Biochemist: How does a small helical binder grip a site made largely of loops, where polar side chains and backbone groups mingle with hydrophobic patches? The target is a DUF5615 domain-containing protein from the Microgenomates group.

Target: MSKNKSQQSKKEKFRLLLDSAFAKPEFFPKLRKKTNLAHMVHDYSMSPQAEDEEIYQKATKENRFVLTVNFKDFKKLVKKGRSGIIGIDSYLTNDQIDEFVSDFVSGKDSEDFIGKAIKI

Starting minibinder: MELLSEKDREFLERVEELFAEFVEENGLDERLRFVYFREFINEFRPQLARADPDELFREFFRRRGIPVR

The two are predicted to dock like this:
């Protein structure tokens, strides 16, 4: 006798990859508390000059969303079944980014955003 | 939540355009322009209301020992 699947897993937290334009994760304390936050340079030793395709491939491999200020270029890379991309405006301060992205991810299931490009 | 007024957003977008031009004109690495710009914004945002962006760009790079014209 097989059992039917019980409902609901809990919402999946965002795992984010900061591109080279971002400060270290310690400058985003609210976001760091709500997500798993890593930096392409400081956590993965990638070159600050790495191509966007390389960054997206790394994010996909590590099961992370790319958080970027270069949304126009990154949105061209997004593919179904691979990592998602979250774009923000480049001129926001670290404190504004910390608050704004934290508000965006709150209460959301990261599974709903896989393979999507979203400018917030 | 509203982070910036439309006027402030338009101004900062213009500052970003001027910064990109400054980076290009000074032969700096274009692949680092967002790294530099984000550092600039976090360092100089309060001063943008009262100073010419070009003066602030020069001070930003001077503090880093990066020669500019």
């Amino acid at each position: 006798m097989s059992k039917n699947k019980s409902q609901q897993s809990k919402k999946e937290k965002f795992r984010l990859l900061l591109d080279s334009a971002f400060a270290k994760p310690e400058f985003f304390p609210k976001l760091r508390k709500k997500t798993n936050l890593a930096h392409m340079v400081h956590d993965y030793s990638m070159s600050p000059q790495a191509e966007d395709e390389e960054i997206y491939q790394k994010a996909t491999k590590e099961n992370r969303f790319v958080l970027t200020v270069n949304f126009k270029d990154f949105k061209k890379l997004v593919k179904k079944g691979r990592s998602g991309i979250i774009g923000i405006d480049s001129y926001l301060t670290n404190d504004q980014i910390d608050e704004f992205v934290s508000d965006f991810v709150s209460g959301k299931d990261s599974e709903d955003f896989i393979g999507k490009a979203i400018k917030i | 939540m509203e982070l910036l007024s439309e006027k402030d957003r338009e101004f900062l977008e213009r500052v970003e355009e001027l910064f990109a031009e400054f980076v290009e004109e000074n032969g700096l690495d274009e692949r680092l322009r967002f790294v530099y710009f984000r550092e600039f914004i976090n360092e100089f945002r309060p001063q943008l209301a009262r100073a010419d962006p070009d003066e602030l760009f020069r001070e930003f790079f001077r503090r880093r020992g990066i020669p500019v014209r």

Structural biologist: It has to cover nonpolar surface while replacing the hydrogen bonds of displaced water. All structures and binding effects here are predictions, not measurements.

Biochemist: Consider p.Leu32Val in the binder's second helix, where leucine rests against target Gln49. Does it raise, lower, or preserve binding?

Structural biologist: Lowers it sharply, by prediction. Valine makes no lasting contact, and binder Val35 and Phe37 lose packing against target Ser20 and Ser90, respectively. Valine may be too short, and it favors helices less.

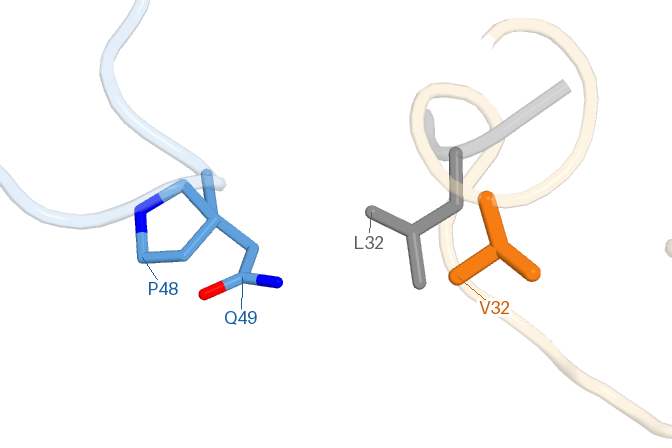
The p.Leu32Val replacement, with the old side chain gray, the new one orange, and target Pro48 and Gln49 blue. Here and below, any dashes link polar atoms that lie close in one sampled model; the discussion ignores those that don't recur across predictions.

Biochemist: In that helix, Phe34 covers target Val69, Asn70 and Ser90. Binder Arg38 touches target Ala21 and Val69 and hydrogen-bonds to Asn94 and the Ser90 and Leu92 backbone. Would binding be better or worse after p.Phe34Leu with p.Arg38Asn?

Structural biologist: Much worse, apparently, with no reliable binding mode predicted. Both shorter side chains may fail to reach their partners.

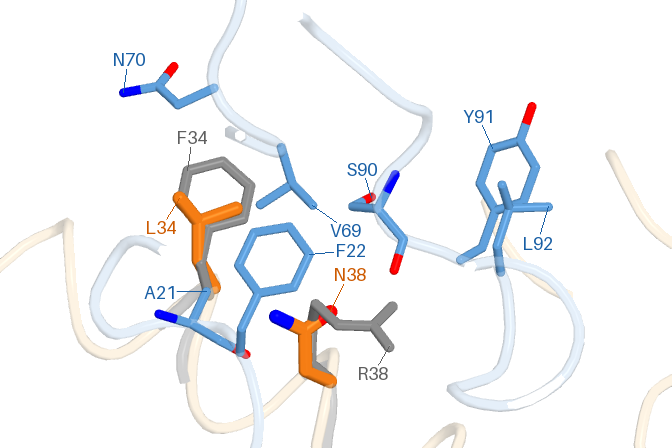
Replacements p.Phe34Leu and p.Arg38Asn overlaid on the earlier pose, near target Val69, Ser90 and Leu92.

Biochemist: Binder Phe37, also in helix two, lies against target Ser90 and Tyr91. Should I worry about p.Phe37Asn?

Structural biologist: Yes, binding is predicted to worsen greatly, and the binder's placement becomes uncertain. A small amide probably cannot replace the ring's broad packing surface.

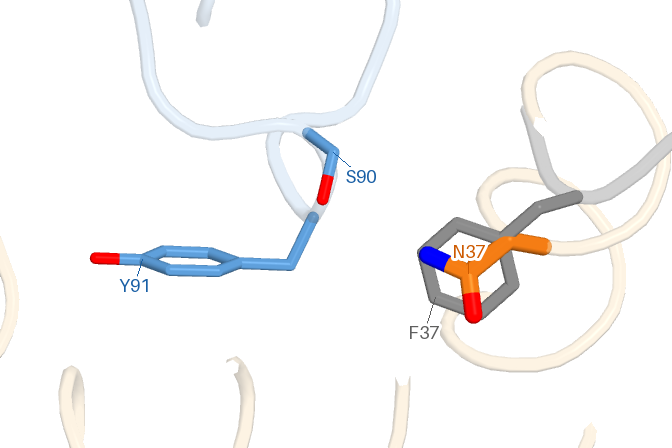
Replacement p.Phe37Asn beside target Ser90 and Tyr91.

Biochemist: Binder Arg31 and Leu32 both touch target Gln49. Does p.Arg31Lys with p.Leu32Ile improve recognition?

Structural biologist: No, predicted recognition worsens. Lysine keeps that contact and adds a salt bridge to target Asp52, but isoleucine only grazes Gln49, and binder Phe34 loses target Val69 and Ser90. The lost packing may outweigh the new charge pair.

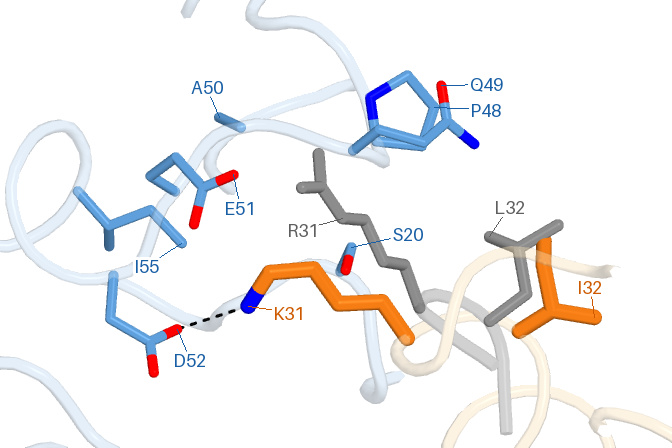
Replacements p.Arg31Lys and p.Leu32Ile near target Gln49 and Asp52.

Biochemist: Consider p.Glu16Lys in the first helix, where glutamate hydrogen-bonds to target Ser90. Does binding rise, fall, or hold?

Structural biologist: It is predicted to fall steeply, with no convincing arrangement of the complex. Lysine reverses the charge and cannot accept a hydrogen bond, either of which could matter.

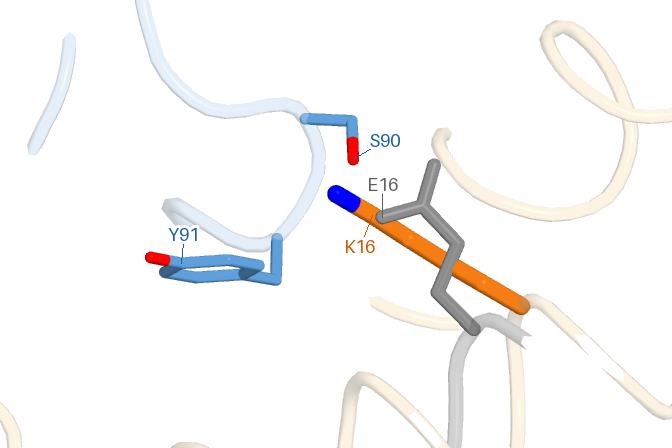
Replacement p.Glu16Lys overlaid on the earlier pose, beside target Ser90 and Tyr91.

Biochemist: Would binding be better or worse after p.Glu16Asp with p.Arg31Tyr, changing the partners of target Ser90 and Gln49?

Structural biologist: Far worse in the prediction, and the new contacts are uncertain. Aspartate keeps the charge but may lack the reach, though the tyrosine could equally be responsible.

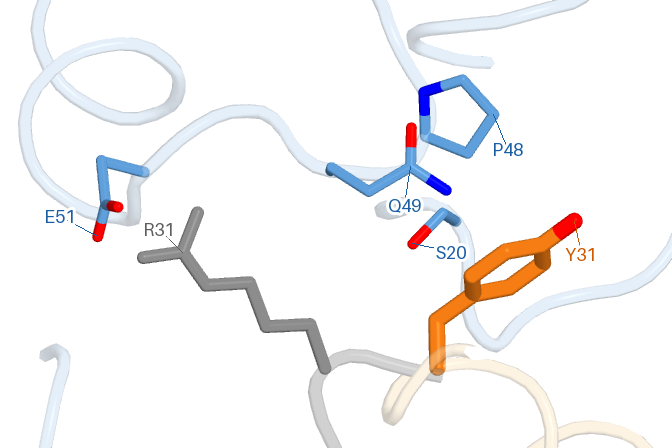
Replacement p.Arg31Tyr near target Pro48, Gln49 and Glu51.

Biochemist: In helix two, Arg31 meets target Gln49 and Val35 meets target Ser20. Should I worry about p.Arg31Ser with p.Val35Arg?

Structural biologist: Yes, expected binding drops heavily, and no dependable placement emerges. Serine may give up packing while arginine crowds a spot that suits something smaller.

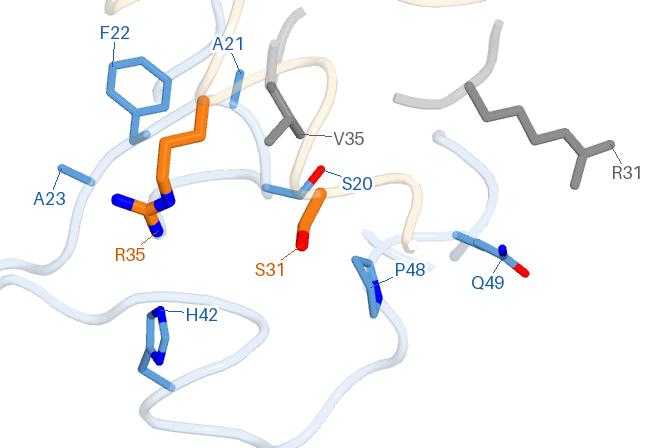
Replacements p.Arg31Ser and p.Val35Arg near target Ser20, Ala21 and Gln49.

Biochemist: Met1, in the binder's opening loop, touches target Glu99, and binder Phe34 covers target Val69, Asn70 and Ser90. Does p.Met1Tyr with p.Phe34Tyr improve recognition?

Structural biologist: No; predicted recognition is about the same. Binder Tyr1 finds no stable partner, while Tyr34 retains phenylalanine's contacts, suggesting room for a hydroxyl. The starting sequence remains the working design.

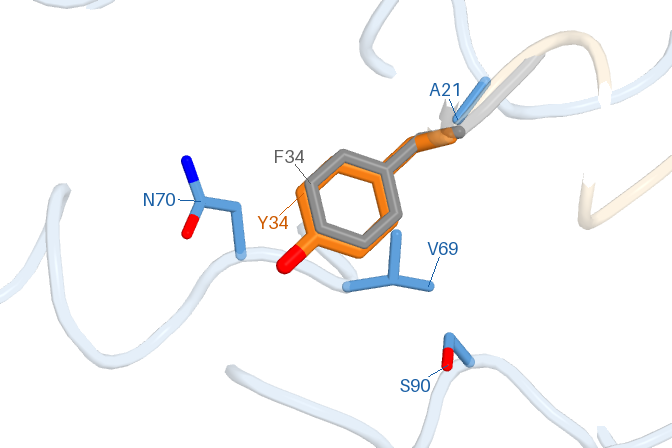
Replacement p.Phe34Tyr beside target Val69, Asn70 and Ser90.

Biochemist: Consider p.Arg9Glu in helix one, where arginine leans on target Tyr91. Does it raise, lower, or preserve binding?

Structural biologist: Lowers it greatly, by prediction, leaving the binding geometry unresolved. Glutamate may pack less well on the ring or be repelled by nearby target Asp89.

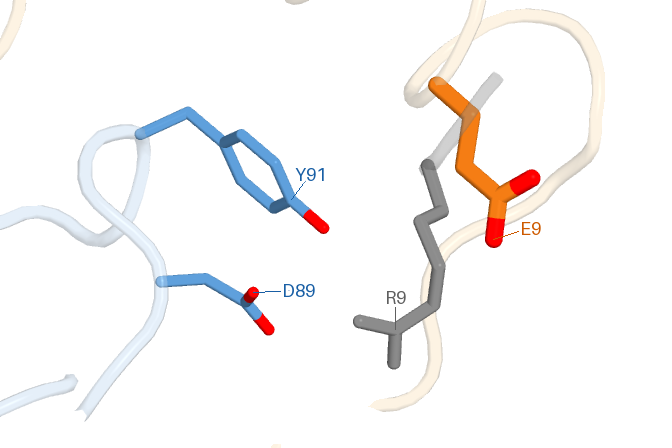
Replacement p.Arg9Glu overlaid on the earlier pose, near target Asp89 and Tyr91.

Biochemist: Binder Val35 touches target Ser20. Farther along helix two, Arg45 contacts target Thr93 and hydrogen-bonds to Gln96 and the Tyr91 backbone. Better or worse after p.Val35Gln with p.Arg45Val?

Structural biologist: Neither, predicted binding is similar. Glutamine only brushes target Ser20, Ala21 and Pro48, and valine has no persistent contact. The arginine's hydrogen bonds seem dispensable here, perhaps because water substitutes readily.

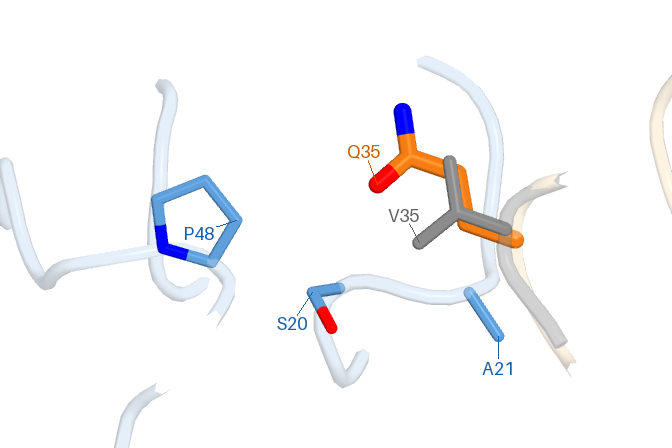
Replacement p.Val35Gln near target Ser20, Ala21 and Pro48.

Biochemist: I'm worried that p.Met1Ser might hurt binding, given methionine's contact with target Glu99. Should I be?

Structural biologist: No, it is predicted to enhance binding, and this becomes the working design. Serine holds no steady contact, so the interface doesn't explain the gain.

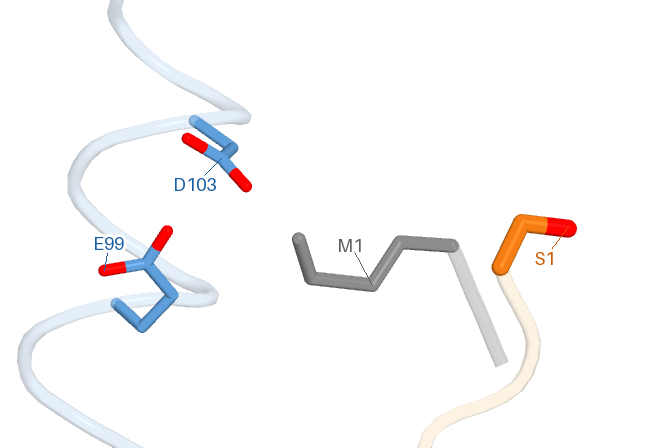
Replacement p.Met1Ser with target Glu99 and Asp103.

Biochemist: Binder Phe34 covers the target's Val69 patch. Asn42, in the same helix, packs against target Thr93 and Asn94, hydrogen-bonding to the latter's backbone and side chain. Does p.Phe34His with p.Asn42Thr improve recognition?

Structural biologist: No, modelled recognition worsens. Histidine keeps target Val69 and Asn70 but loses Ser90, threonine disengages, and binder Glu13 comes near the like-charged target Asp89. Any of these could contribute.

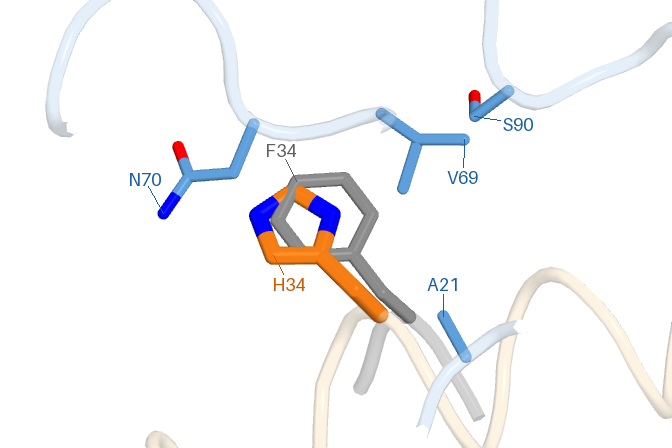
Replacement p.Phe34His beside target Val69, Asn70 and Ser90.

Biochemist: Consider p.Leu12Asp with p.Glu16Leu in helix one, where Leu12 touches target Tyr91 and Glu16 bonds to target Ser90. Does binding rise, fall, or hold?

Structural biologist: Computed binding falls a long way, with no trustworthy placement. Putting charge against a ring and removing a hydrogen-bond acceptor plausibly mismatches both spots.

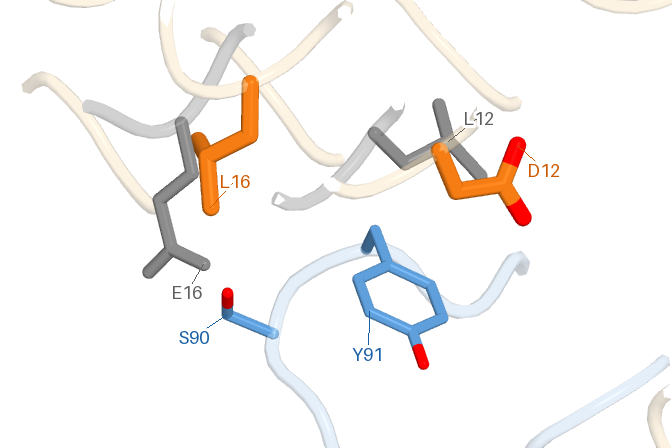
Replacements p.Leu12Asp and p.Glu16Leu near target Ser90 and Tyr91.

Biochemist: In helix two, Phe34 covers the target's Val69 patch and Ile41 meets target Tyr91. Would binding be better or worse after p.Phe34Met with p.Ile41Gly?

Structural biologist: Much worse, by prediction, and the complex is poorly defined. Methionine lacks the flat ring, while glycine removes packing surface and may loosen the helix.

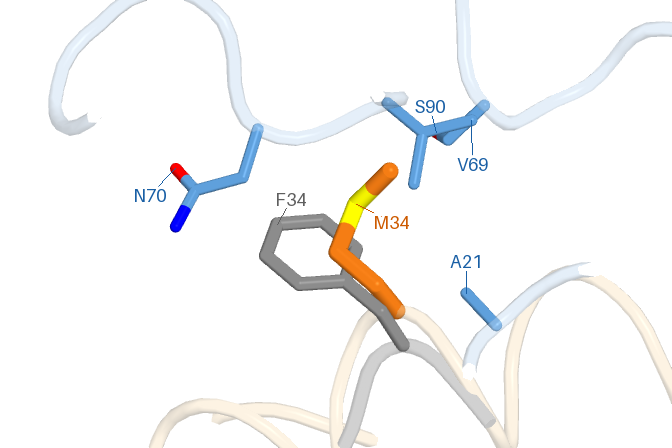
Replacement p.Phe34Met overlaid on the earlier pose, beside target Val69, Asn70 and Ser90.

Biochemist: Asp29, in a binder loop, skims target Gln49, which binder Leu32 packs against. Should I worry about p.Asp29Gly with p.Leu32Val?

Structural biologist: Yes, binding is predicted to worsen. Neither new residue keeps hold of the target, and binder Glu16 and Phe34 lose target Ser90. Again, leucine's reach may help seat the helix.

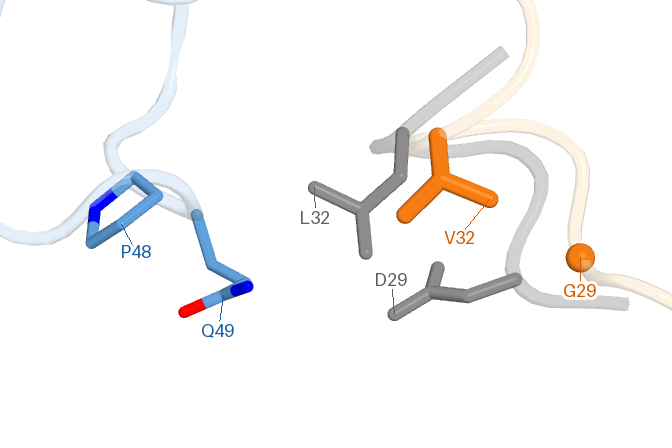
Replacements p.Asp29Gly and p.Leu32Val near target Pro48 and Gln49.

Biochemist: Binder Phe34 meets target Val69, Asn70 and Ser90, and binder Arg45 meets target Tyr91, Thr93 and Gln96. Does p.Phe34His with p.Arg45Ile improve recognition?

Structural biologist: No, predicted recognition worsens. Histidine again loses Ser90, and isoleucine keeps only Thr93. Since an earlier design tolerates losing Arg45, I suspect the smaller, more polar ring, but no design isolates it.

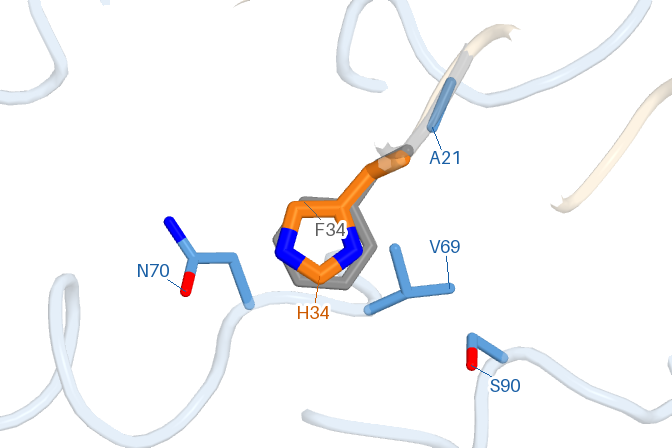
Replacement p.Phe34His with target Ala21, Val69, Asn70 and Ser90.

Biochemist: Consider p.Leu3Phe with p.Arg38Gln. Leu3, in the opening loop, touches target Leu92 and Phe100. Binder Arg38 now packs against target Ala21 and Ser90, bonding to Asn94 and the Ser90 and Leu92 backbone. Does the pair raise, lower, or preserve binding?

Structural biologist: Raises it, by prediction, so both join p.Met1Ser in the working design. Phenylalanine lies against target Glu99 instead. Glutamine keeps Ala21 and the backbone bonds but loses Asn94, and binder Arg45 loses its bond to the target Tyr91 backbone. A neutral amide may be cheaper to bury than arginine, though neither replacement can take sole credit.

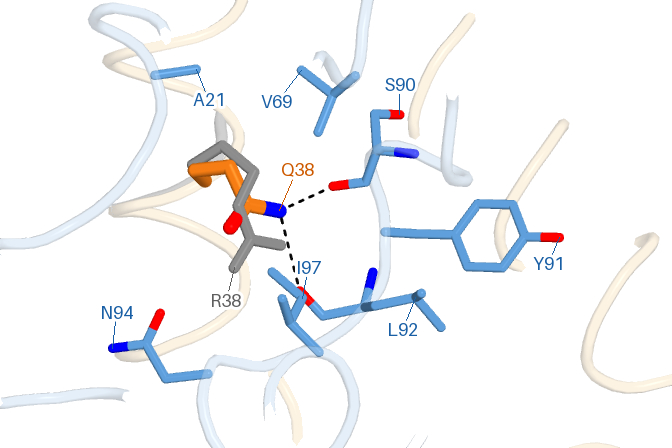
Replacement p.Arg38Gln near target Ala21, Ser90, Leu92 and Asn94.

Biochemist: Would binding be better or worse after p.Arg31Tyr alone, where arginine rests on target Gln49?

Structural biologist: Far worse, apparently, with no credible complex predicted. A rigid ring may fit poorly where flexible, positive arginine or lysine can lie along Gln49.

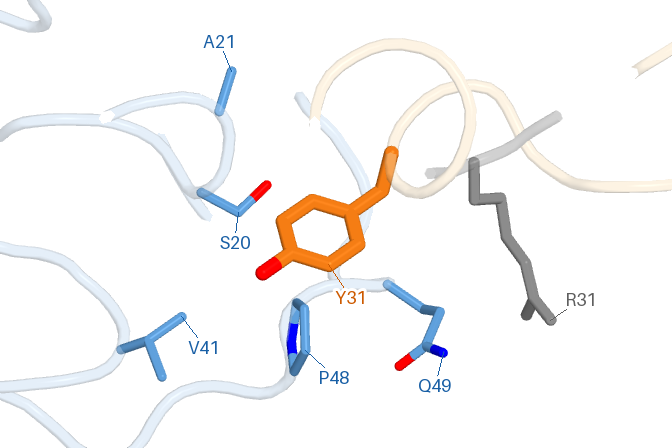
Replacement p.Arg31Tyr overlaid on the earlier pose, near target Pro48 and Gln49.

Biochemist: Which design comes out best overall?

Structural biologist: The one carrying p.Met1Ser, p.Leu3Phe and p.Arg38Gln, with a confidently modelled interface and better predicted binding than the start.

Its sequence: SEFLSEKDREFLERVEELFAEFVEENGLDERLRFVYFQEFINEFRPQLARADPDELFREFFRRRGIPVR

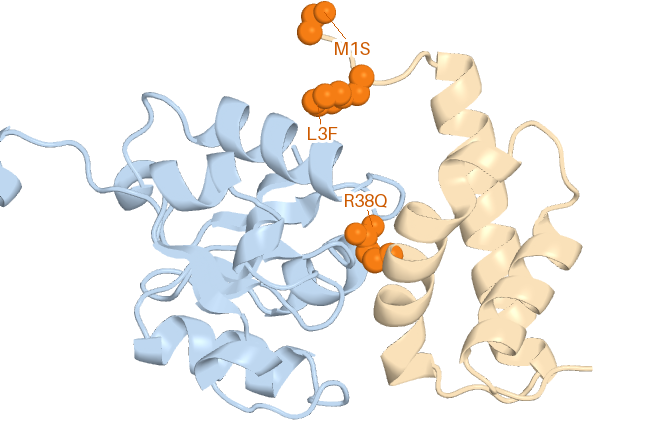
The whole final complex, with the target pale blue, the binder pale orange, and side chains that differ from the start as orange spheres.

Biochemist: So what does this target want from a binder?

Structural biologist: The predictions favor surrounding target Tyr91 with hydrophobic side chains, here binder Leu4, Leu12, Phe37 and Ile41. Around them, they favor well-placed polar groups: binder Glu16 for target Ser90, binder Gln38 for the target's Ser90 and Leu92 backbone, and binder Asn42 for target Asn94. Phenylalanine or tyrosine at binder position 34 suits target Val69 and Asn70, while binder Arg31 and Leu32 suit target Gln49. Binder positions 1 and 45 appear to need no lasting contact.

On the binder, they disfavor charge reversal at 9 or 16, tyrosine at 31, beta-branched residues at 32, and a small polar residue at 37. Aspartate at 12, histidine at 34, arginine at 35, asparagine at 38, glycine at 41 and threonine at 42 also look worth avoiding, though that evidence comes only from paired replacements.